# Substitutions at a nanobody interface with a Floricoccus Nudix hydrolase domain-containing protein

The nanobody covered a largely helical surface of its target, a Nudix hydrolase domain-containing protein from Floricoccus, where aromatic and aliphatic side chains lay alongside lysine and glutamine. All structures and binding effects described here were computed, and none was tested experimentally.

Target sequence: MNKSIIISDEESNNQSIKFSQVRNASRGIVLNDKNEILIEKFLKYNLYTLPGGGIENDEEPSKSFKREVLEEAGLRCEIIKQLPNVVELRNKQDYKQTNYCFLAKLCNKNVQNQNLDTHEEEDGLEISWYPLFEGIKILLYQIPETEQQKFLTLRDKIIIQQAIGDLFNNSNLFIK

Starting nanobody sequence: EVQLVESGGGLVQAGGSLRLSCVASGITRDFYFLAWYRQPPGNERDWVATIFDDSQEYADSVKGRFTVSRDNAKNTLYLQMNSLEPEDTATYYCWDGFLDIWGQGTLVTVSS

Predicted complex (target, then binder):
Amino acid sequence: MNKSIIISDEESNNQSIKFSQVRNASRGIVLNDKNEILIEKFLKYNLYTLPGGGIENDEEPSKSFKREVLEEAGLRCEIIKQLPNVVELRNKQDYKQTNYCFLAKLCNKNVQNQNLDTHEEEDGLEISWYPLFEGIKILLYQIPETEQQKFLTLRDKIIIQQAIGDLFNNSNLFIK
Amino acid sequence: EVQLVESGGGLVQAGGSLRLSCVASGITRDFYFLAWYRQPPGNERDWVATIFDDSQEYADSVKGRFTVSRDNAKNTLYLQMNSLEPEDTATYYCWDGFLDIWGQGTLVTVSS
Repeated sequence: MNKSIIISDEESNNQSIKFSQVRNASRGIVLNDKNEILIEKFLKYNLYTLPGGGIENDEEPSKSFKREVLEEAGLRCEIIKQLPNVVELRNKQDYKQTNYCFLAKLCNKNVQNQNLDTHEEEDGLEISWYPLFEGIKILLYQIPETEQQKFLTLRDKIIIQQAIGDLFNNSNLFIK
Repeated sequence: EVQLVESGGGLVQAGGSLRLSCVASGITRDFYFLAWYRQPPGNERDWVATIFDDSQEYADSVKGRFTVSRDNAKNTLYLQMNSLEPEDTATYYCWDGFLDIWGQGTLVTVSS
């Protein structure tokens, strides 16, 4: 029963407004025991984001996030906690996206090769570990060039904001 | 060149209060990622408090006693420290997470 945080390109007049395009996605922060954060880069756009993707076949959001990390990075992770959902109201595009957000930690090394979809391959998806605060700087310093990119960068800022206390206390996340 | 300068440290008796200041030049107002750390004598530097945009977070050891805040007009980060304990004795540093730079520190000594 998580709170939702809403980001919108217009002041909302009515939360009951229907959108013709609706998507559910899972997204989140993955940490390892070297104080590093997992970040996606789309080479086509020179754009960095937190890992995630669309929820499939009515799967639970936490399972969706683990699947996305496994597919995109070949890594298994353990959910530490669920963060507030981030809801994007892209009114100009008649589009709503609900992001189910997680804080997770690496639990196993590579267990399979990447399994990128066609769209990810065309966009030049790369995924890498960054030192934690360098990665946060990258996500927040990049300058969005489009309205869509403004949504993505603000979404990721909010996700990090909801976890920022845990990120500063990272040693507690990897207690053996 | 951006520099961070802490001030306001000193000697205070247990139960007392201090307010630390960190003055910075060149910090933008679009986003704020600023923190206080402290280094007790002979120990590692420990996180104390963070401002991340308009939210504040605190280490468990200081929750309810310390308040971090910011004055945009003065480009200054503050740490209000109340109900001070001898265990709060440390050199206090401010850190800009965006630029990854540190101040030189200000010493706080809390006597019993």

Numbering is sequential along each chain and follows no antibody scheme; all residues numbered above 112 belong to the target. Initially, binder Phe33 in CDR1, Trp95 in CDR3 and framework residues Tyr37 and Trp47 gathered around target Phe168. In CDR2, Phe52 lay against target Ile136, Leu140, Ile160, Gln161 and Ile164, while Asp53 formed a salt bridge with Lys157. Each candidate was built from, and compared with, the best design so far, termed the baseline.

## 1. p.Asp30Glu/p.Thr50Val/p.Phe52Val

This candidate was predicted to bind better and became the baseline. Binder Val50, with a methyl in place of a hydroxyl, kept target Phe168 and added Ile164. The smaller Val52 retained only Leu140 and Ile164. The pose shifted, drawing Phe31 away from Leu140 and Lys157 and bringing binder residues 31 to 33 against target Tyr141. Position 30 made no persistent contact in either form. The smaller, nonpolar CDR2 surface may have seated the binder better, although no substitution was isolated.

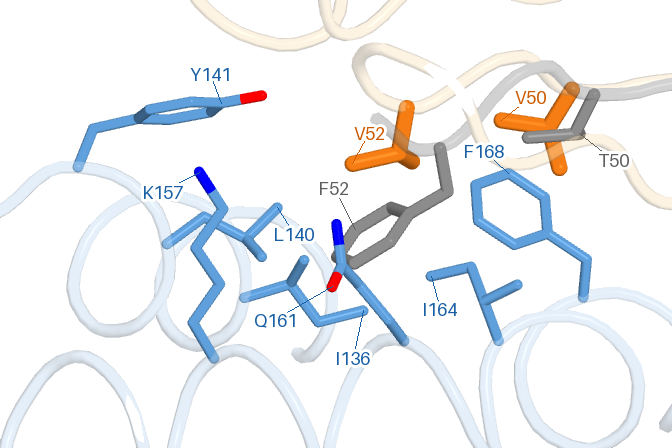
p.Phe52Val/p.Thr50Val, with old side chains in gray, new ones in orange and target residues, including Leu140, Ile164 and Phe168, in blue. Each close-up shows one of several predicted models, with close polar atoms joined by dashes; the text goes by what most predictions agree on, which may be fewer bonds.

## 2. p.Phe31Leu/p.Val50Thr

Predicted affinity fell with this pair. Binder Leu31 lost the contact with target Tyr141, and Tyr32 exchanged its backbone hydrogen bond to that residue for packing. Thr50 still reached Ile164 and Phe168, but its hydroxyl probably suited these hydrophobic partners less well than a methyl.

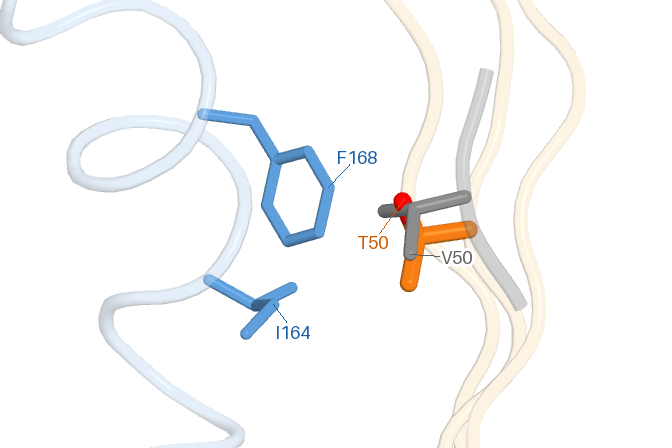
p.Val50Thr beside target Ile164 and Phe168.

## 3. p.Val50Leu/p.Asp53Asn

These substitutions were predicted to be strongly deleterious. The complex could not be modeled reliably, so the new contacts were unknown. Leucine may have fitted poorly where valine met target Ile164 and Phe168, and neutral asparagine could not preserve the salt bridge to Lys157.

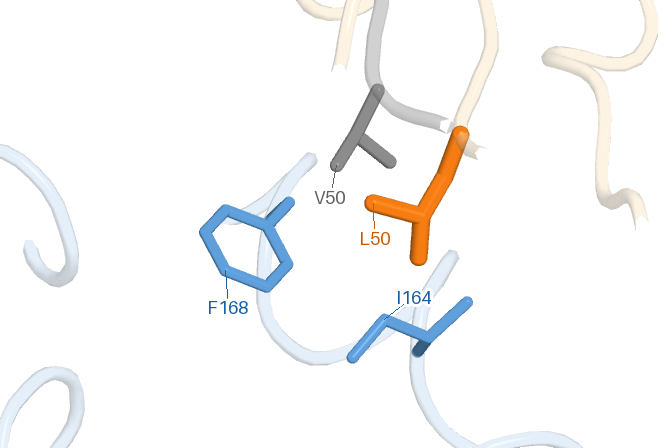
p.Val50Leu with target Ile164 and Phe168.

## 4. p.Tyr32Leu/p.Phe33Ile/p.Ser55Pro

Predicted affinity was much lower for this combination. Binder Ile33 contacted target Leu140 and Tyr141, with a backbone hydrogen bond to the latter, but no longer reached Ile136 or Phe168. Leu32 lost its backbone hydrogen bond and only grazed Tyr141, while Pro55 settled against Gln161. Losing the reach of the Phe33 ring across the hydrophobic patch was a plausible cause.

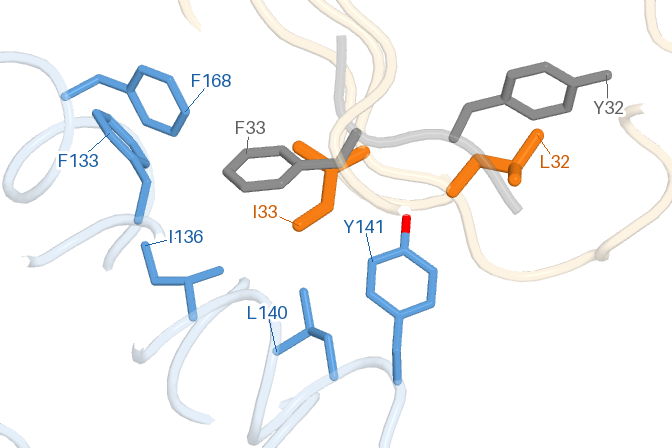
p.Phe33Ile/p.Tyr32Leu among target Ile136, Leu140, Tyr141 and Phe168.

## 5. p.Phe31Tyr/p.Tyr32Leu/p.Val50Asn

This candidate was predicted to bind far worse, and no dependable binding mode emerged. A polar amide at binder position 50 would probably be costly to bury against target Ile164 and Phe168, although the CDR1 substitutions beside Tyr141 may also have contributed.

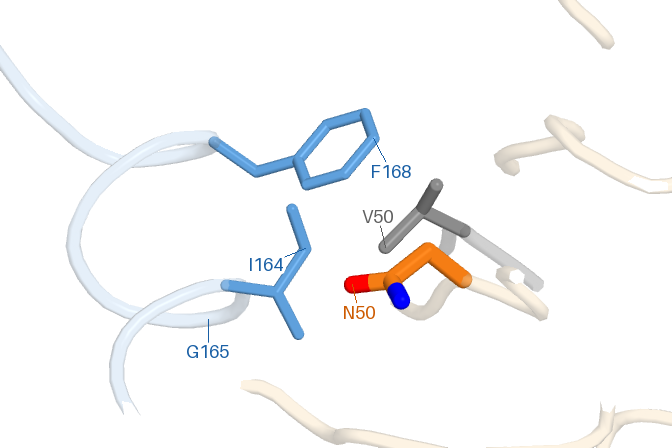
p.Val50Asn near target Ile164, Gly165 and Phe168.

## 6. p.Tyr32Phe/p.Val52Thr

The pair was predicted to diminish binding. Binder Thr52 left target Leu140 and Ile164 and merely brushed Gln161, and neighboring Asp53 lost its salt bridge. Phe32 lacked the backbone hydrogen bond to Tyr141. Because threonine resembles valine in shape, the lost packing suggested that position 52 favored a nonpolar side chain.

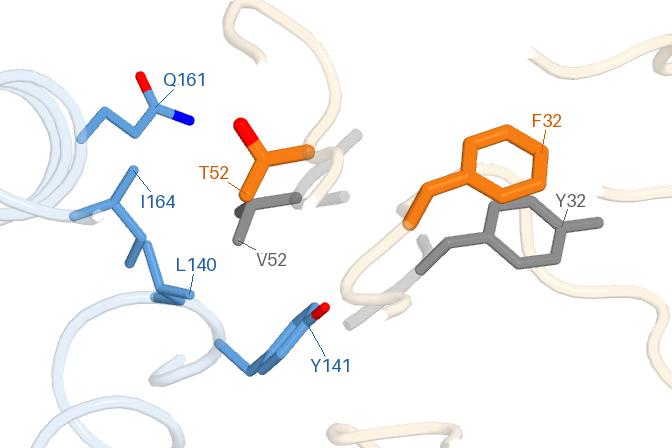
p.Val52Thr/p.Tyr32Phe with target Leu140, Tyr141, Gln161 and Ile164.

## 7. p.Phe33Val/p.Glu57His/p.Phe98Gln

Predicted affinity fell sharply, and the binder could not be placed with confidence. In the baseline, Phe33 touched target Ile136, Tyr141 and Phe168, Glu57 lay against Ile164 and Gly165, and CDR3 residue Phe98 covered Lys137 and Tyr141. Removing both rings probably stripped away much of the packing, while the role of His57 remained unresolved.

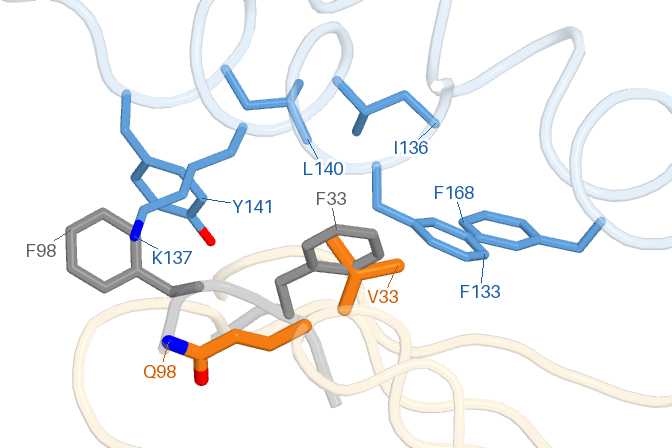
p.Phe33Val/p.Phe98Gln with target Ile136, Lys137, Tyr141 and Phe168.

## 8. p.Phe31Ser/p.Tyr32His

Together these substitutions were predicted to be neutral, and they were not retained. Binder Ser31 lost target Tyr141, but His32 rested against it and kept the backbone hydrogen bond, perhaps in compensation. Elsewhere, binder Asp53 gained a hydrogen bond to Gln161, and Asp100 approached the like-charged target Glu134.

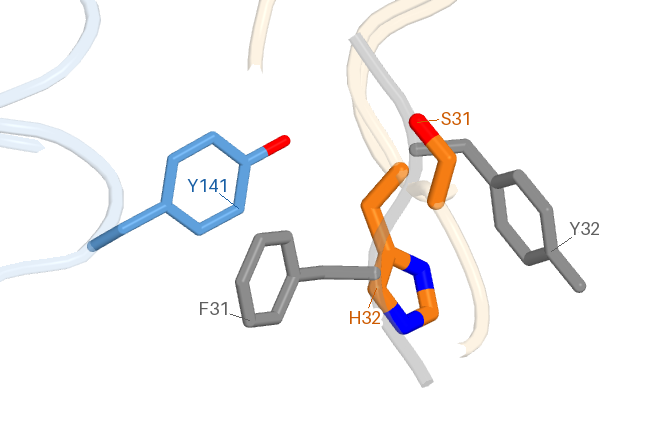
p.Tyr32His/p.Phe31Ser beside target Tyr141.

## 9. p.Phe33Ala/p.Asp53Ser/p.Phe98Ser

Far worse binding was predicted for this candidate, which yielded no trustworthy complex. The short side chains presumably could replace neither the aromatic packing around target Lys137, Tyr141 and Phe168 nor the charge pairing with Lys157. As in candidate 7, the effects of binder positions 33 and 98 could not be separated.

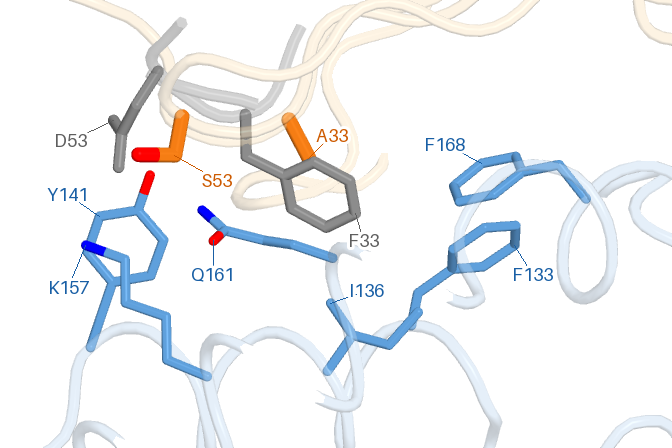
p.Phe33Ala/p.Asp53Ser with target Ile136, Tyr141, Lys157 and Phe168.

## 10. p.Phe31Gly/p.Tyr32Ala

Predicted affinity was essentially unchanged, and the baseline stood. Binder Gly31 scarcely reached target Tyr141, yet Ala32 preserved the backbone hydrogen bond, which requires no ring. Trp47 gained contact with Gly165, and Val52 and Ser55 engaged Gln161. The rings at positions 31 and 32 thus appeared dispensable, possibly because these adjustments offset their loss.

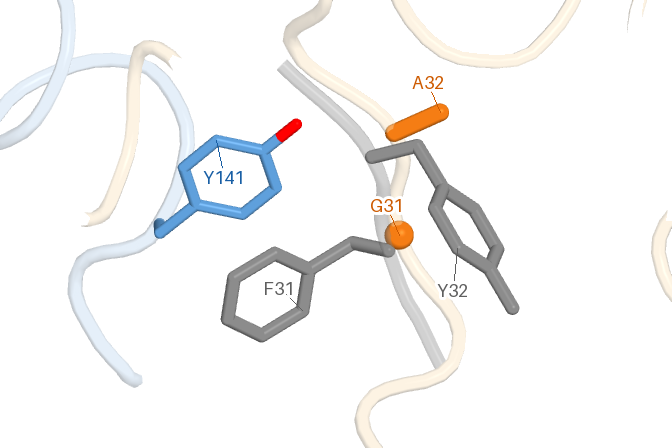
p.Tyr32Ala/p.Phe31Gly next to target Tyr141.

## 11. p.Phe31Leu/p.Val50Ile/p.Asp53Thr

This combination was predicted to be deleterious. Binder Thr53 traded the salt bridge with target Lys157 for packing and a hydrogen bond at Gln161, while Ile50 kept the partners of valine. As in candidate 2, Leu31 lost Tyr141 and Tyr32 exchanged its backbone hydrogen bond for packing, so a disturbed CDR1 may have accounted for part of the cost.

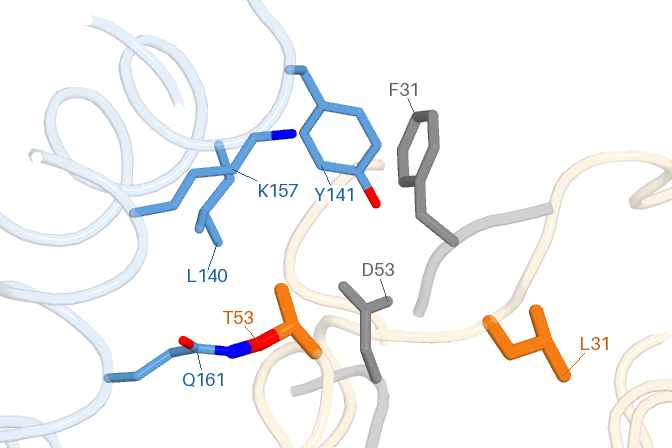
p.Asp53Thr/p.Phe31Leu with target Tyr141, Lys157 and Gln161.

## 12. p.Tyr32Phe/p.Asp53Leu

The candidate was predicted to bind about as well as the baseline, which was kept. Binder Leu53 replaced the salt bridge with packing against target Leu140, Lys157 and Gln161, and Ser55 gained a hydrogen bond to Gln161. Phe32 lay against Tyr141 without the backbone hydrogen bond, while Phe31 and Phe33 lost that residue. Lysine and glutamine have nonpolar stems, which may have let leucine compensate for the missing charge.

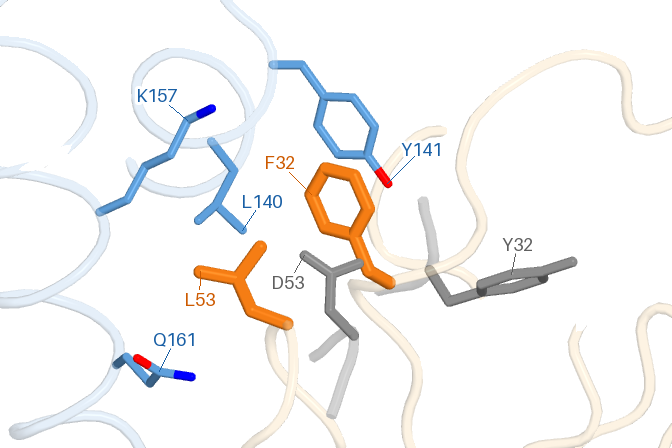
p.Asp53Leu/p.Tyr32Phe among target Leu140, Tyr141, Lys157 and Gln161.

## 13. p.Ser55Phe/p.Phe98Tyr

This pair was predicted to boost binding, and both substitutions were carried forward. Binder Phe55 rested on target Gln161, which serine had hardly reached. Tyr98 kept the backbone hydrogen bond to Lys137 and the packing against Lys137 and Tyr141, with no new partner for its hydroxyl. The broader surface at position 55 offered the more visible explanation, but neither substitution was examined alone.

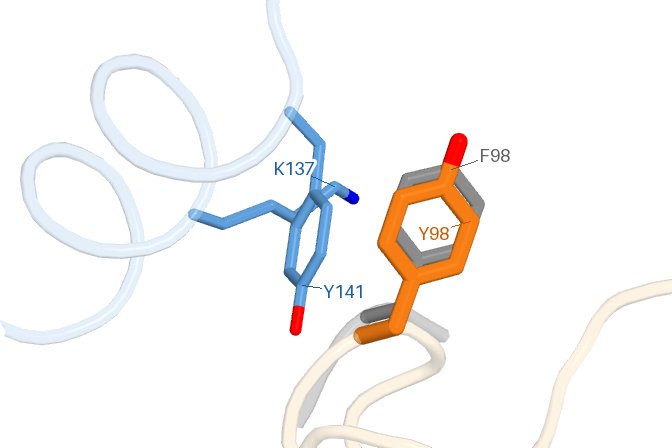
p.Phe98Tyr beside target Lys137 and Tyr141.

## 14. p.Val52Ile/p.Asp100Asn

Predicted affinity rose, making this candidate the baseline. Binder Ile52 retained target Leu140 and Ile164, and its extra carbon may have filled the space more fully. Ala35 gained Phe168, Trp47 exchanged Asn169 for Gly165, and Glu57 lost Gly165. Position 100 in CDR3 had no stable contact before or after. Removing its charge might have eased repulsion from target Glu134, which lay nearby in candidate 8, but the contacts did not establish this.

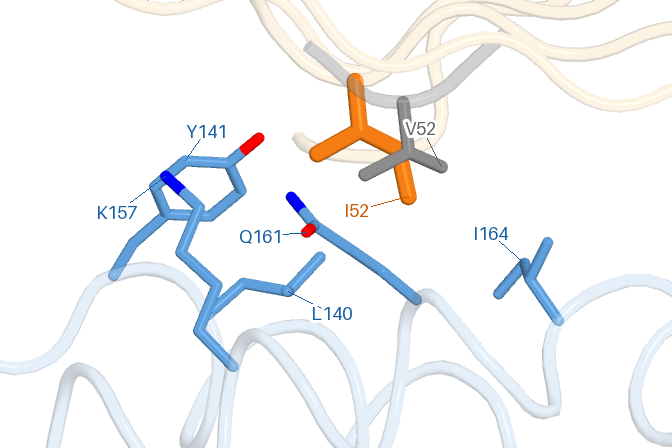
p.Val52Ile with target Leu140, Gln161 and Ile164.

## 15. p.Ile52Phe/p.Asp53Tyr

These substitutions were predicted to diminish binding greatly. Binder Phe52 held target Leu140 but lost Ile164, and Tyr53 gave up the Lys157 salt bridge without finding a lasting partner. Phe31 and Tyr32 also lost their interactions with Tyr141. Adjacent bulky rings in CDR2 may have been incompatible with the seating of CDR1.

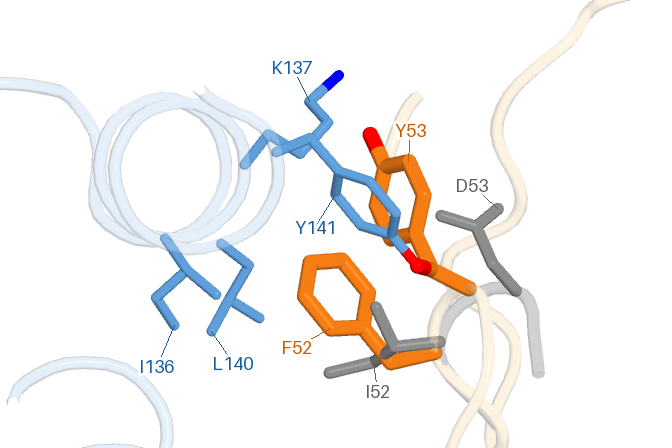
p.Ile52Phe/p.Asp53Tyr, with the old binder laid onto the new pose, near target Ile136, Lys137, Leu140 and Tyr141.

## 16. p.Phe31Met/p.Phe55Asn

Predicted affinity was far lower with this pair. Binder Met31 lost target Tyr141, although Tyr32 now lay against it, and Asn55 only skimmed Gln161. Phe33 also lost Leu140, and Ala35 lost Phe168. Since Phe31 had been replaceable in an earlier baseline, the result was consistent with a useful role for the ring at position 55, without excluding a cost from methionine.

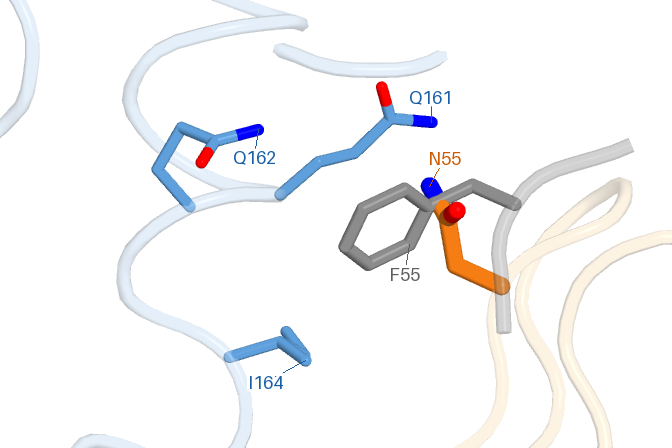
p.Phe55Asn near target Gln161, Gln162 and Ile164.

## 17. p.Phe31Trp/p.Ile52Phe/p.Tyr98Leu

This candidate was predicted to bind much worse. Binder Phe52 contacted target Leu140, Lys157 and Gln161 but again missed Ile164. Trp31 found no stable partner, Tyr32 lost its backbone hydrogen bond, and Phe33 and Ala35 lost Leu140 and Phe168, respectively. Leu98 preserved the contacts of tyrosine. The parallel with candidate 15 suggested that phenylalanine fitted position 52 poorly, although the other substitutions may have shared the cost.

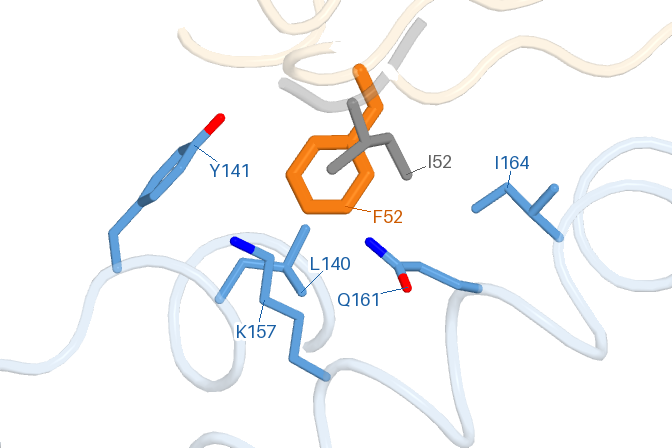
p.Ile52Phe among target Leu140, Lys157, Gln161 and Ile164.

## The resulting design and the preferences of the target

Candidate 14 was the best design overall and was predicted to bind far better than the starting nanobody. Its interface was modeled with confidence, and it carried p.Asp30Glu/p.Thr50Val/p.Phe52Ile/p.Ser55Phe/p.Phe98Tyr/p.Asp100Asn.

Final nanobody sequence: EVQLVESGGGLVQAGGSLRLSCVASGITREFYFLAWYRQPPGNERDWVAVIIDDFQEYADSVKGRFTVSRDNAKNTLYLQMNSLEPEDTATYYCWDGYLNIWGQGTLVTVSS

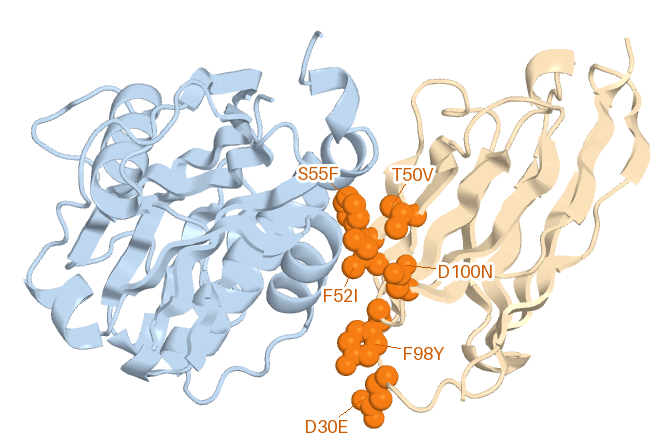
The final complex, with the target in pale blue, the binder in pale orange and side chains that differ from the start as orange spheres.

Because substitutions always came in groups, the preferences of single positions remained inferences. The predictions favored an aromatic core around target Phe168, formed by binder Phe33 with the unvaried Tyr37, Trp47 and Trp95. Beside it, they favored branched nonpolar side chains, with Val50 against Ile164 and Phe168, and Ile52 against Leu140 and Ile164. Rings also appeared to suit binder position 55, over Gln161, and position 98, over Lys137 and Tyr141.

Binder position 53 accommodated either aspartate pairing with Lys157 or leucine packing against it, and positions 31 and 32 tolerated smaller residues where the backbone hydrogen bond to Tyr141 survived. The predictions disfavored candidates with polar residues at 50 or 52, side chains larger than valine at 50, phenylalanine at 52, or loss of the rings at 33, 55 or 98.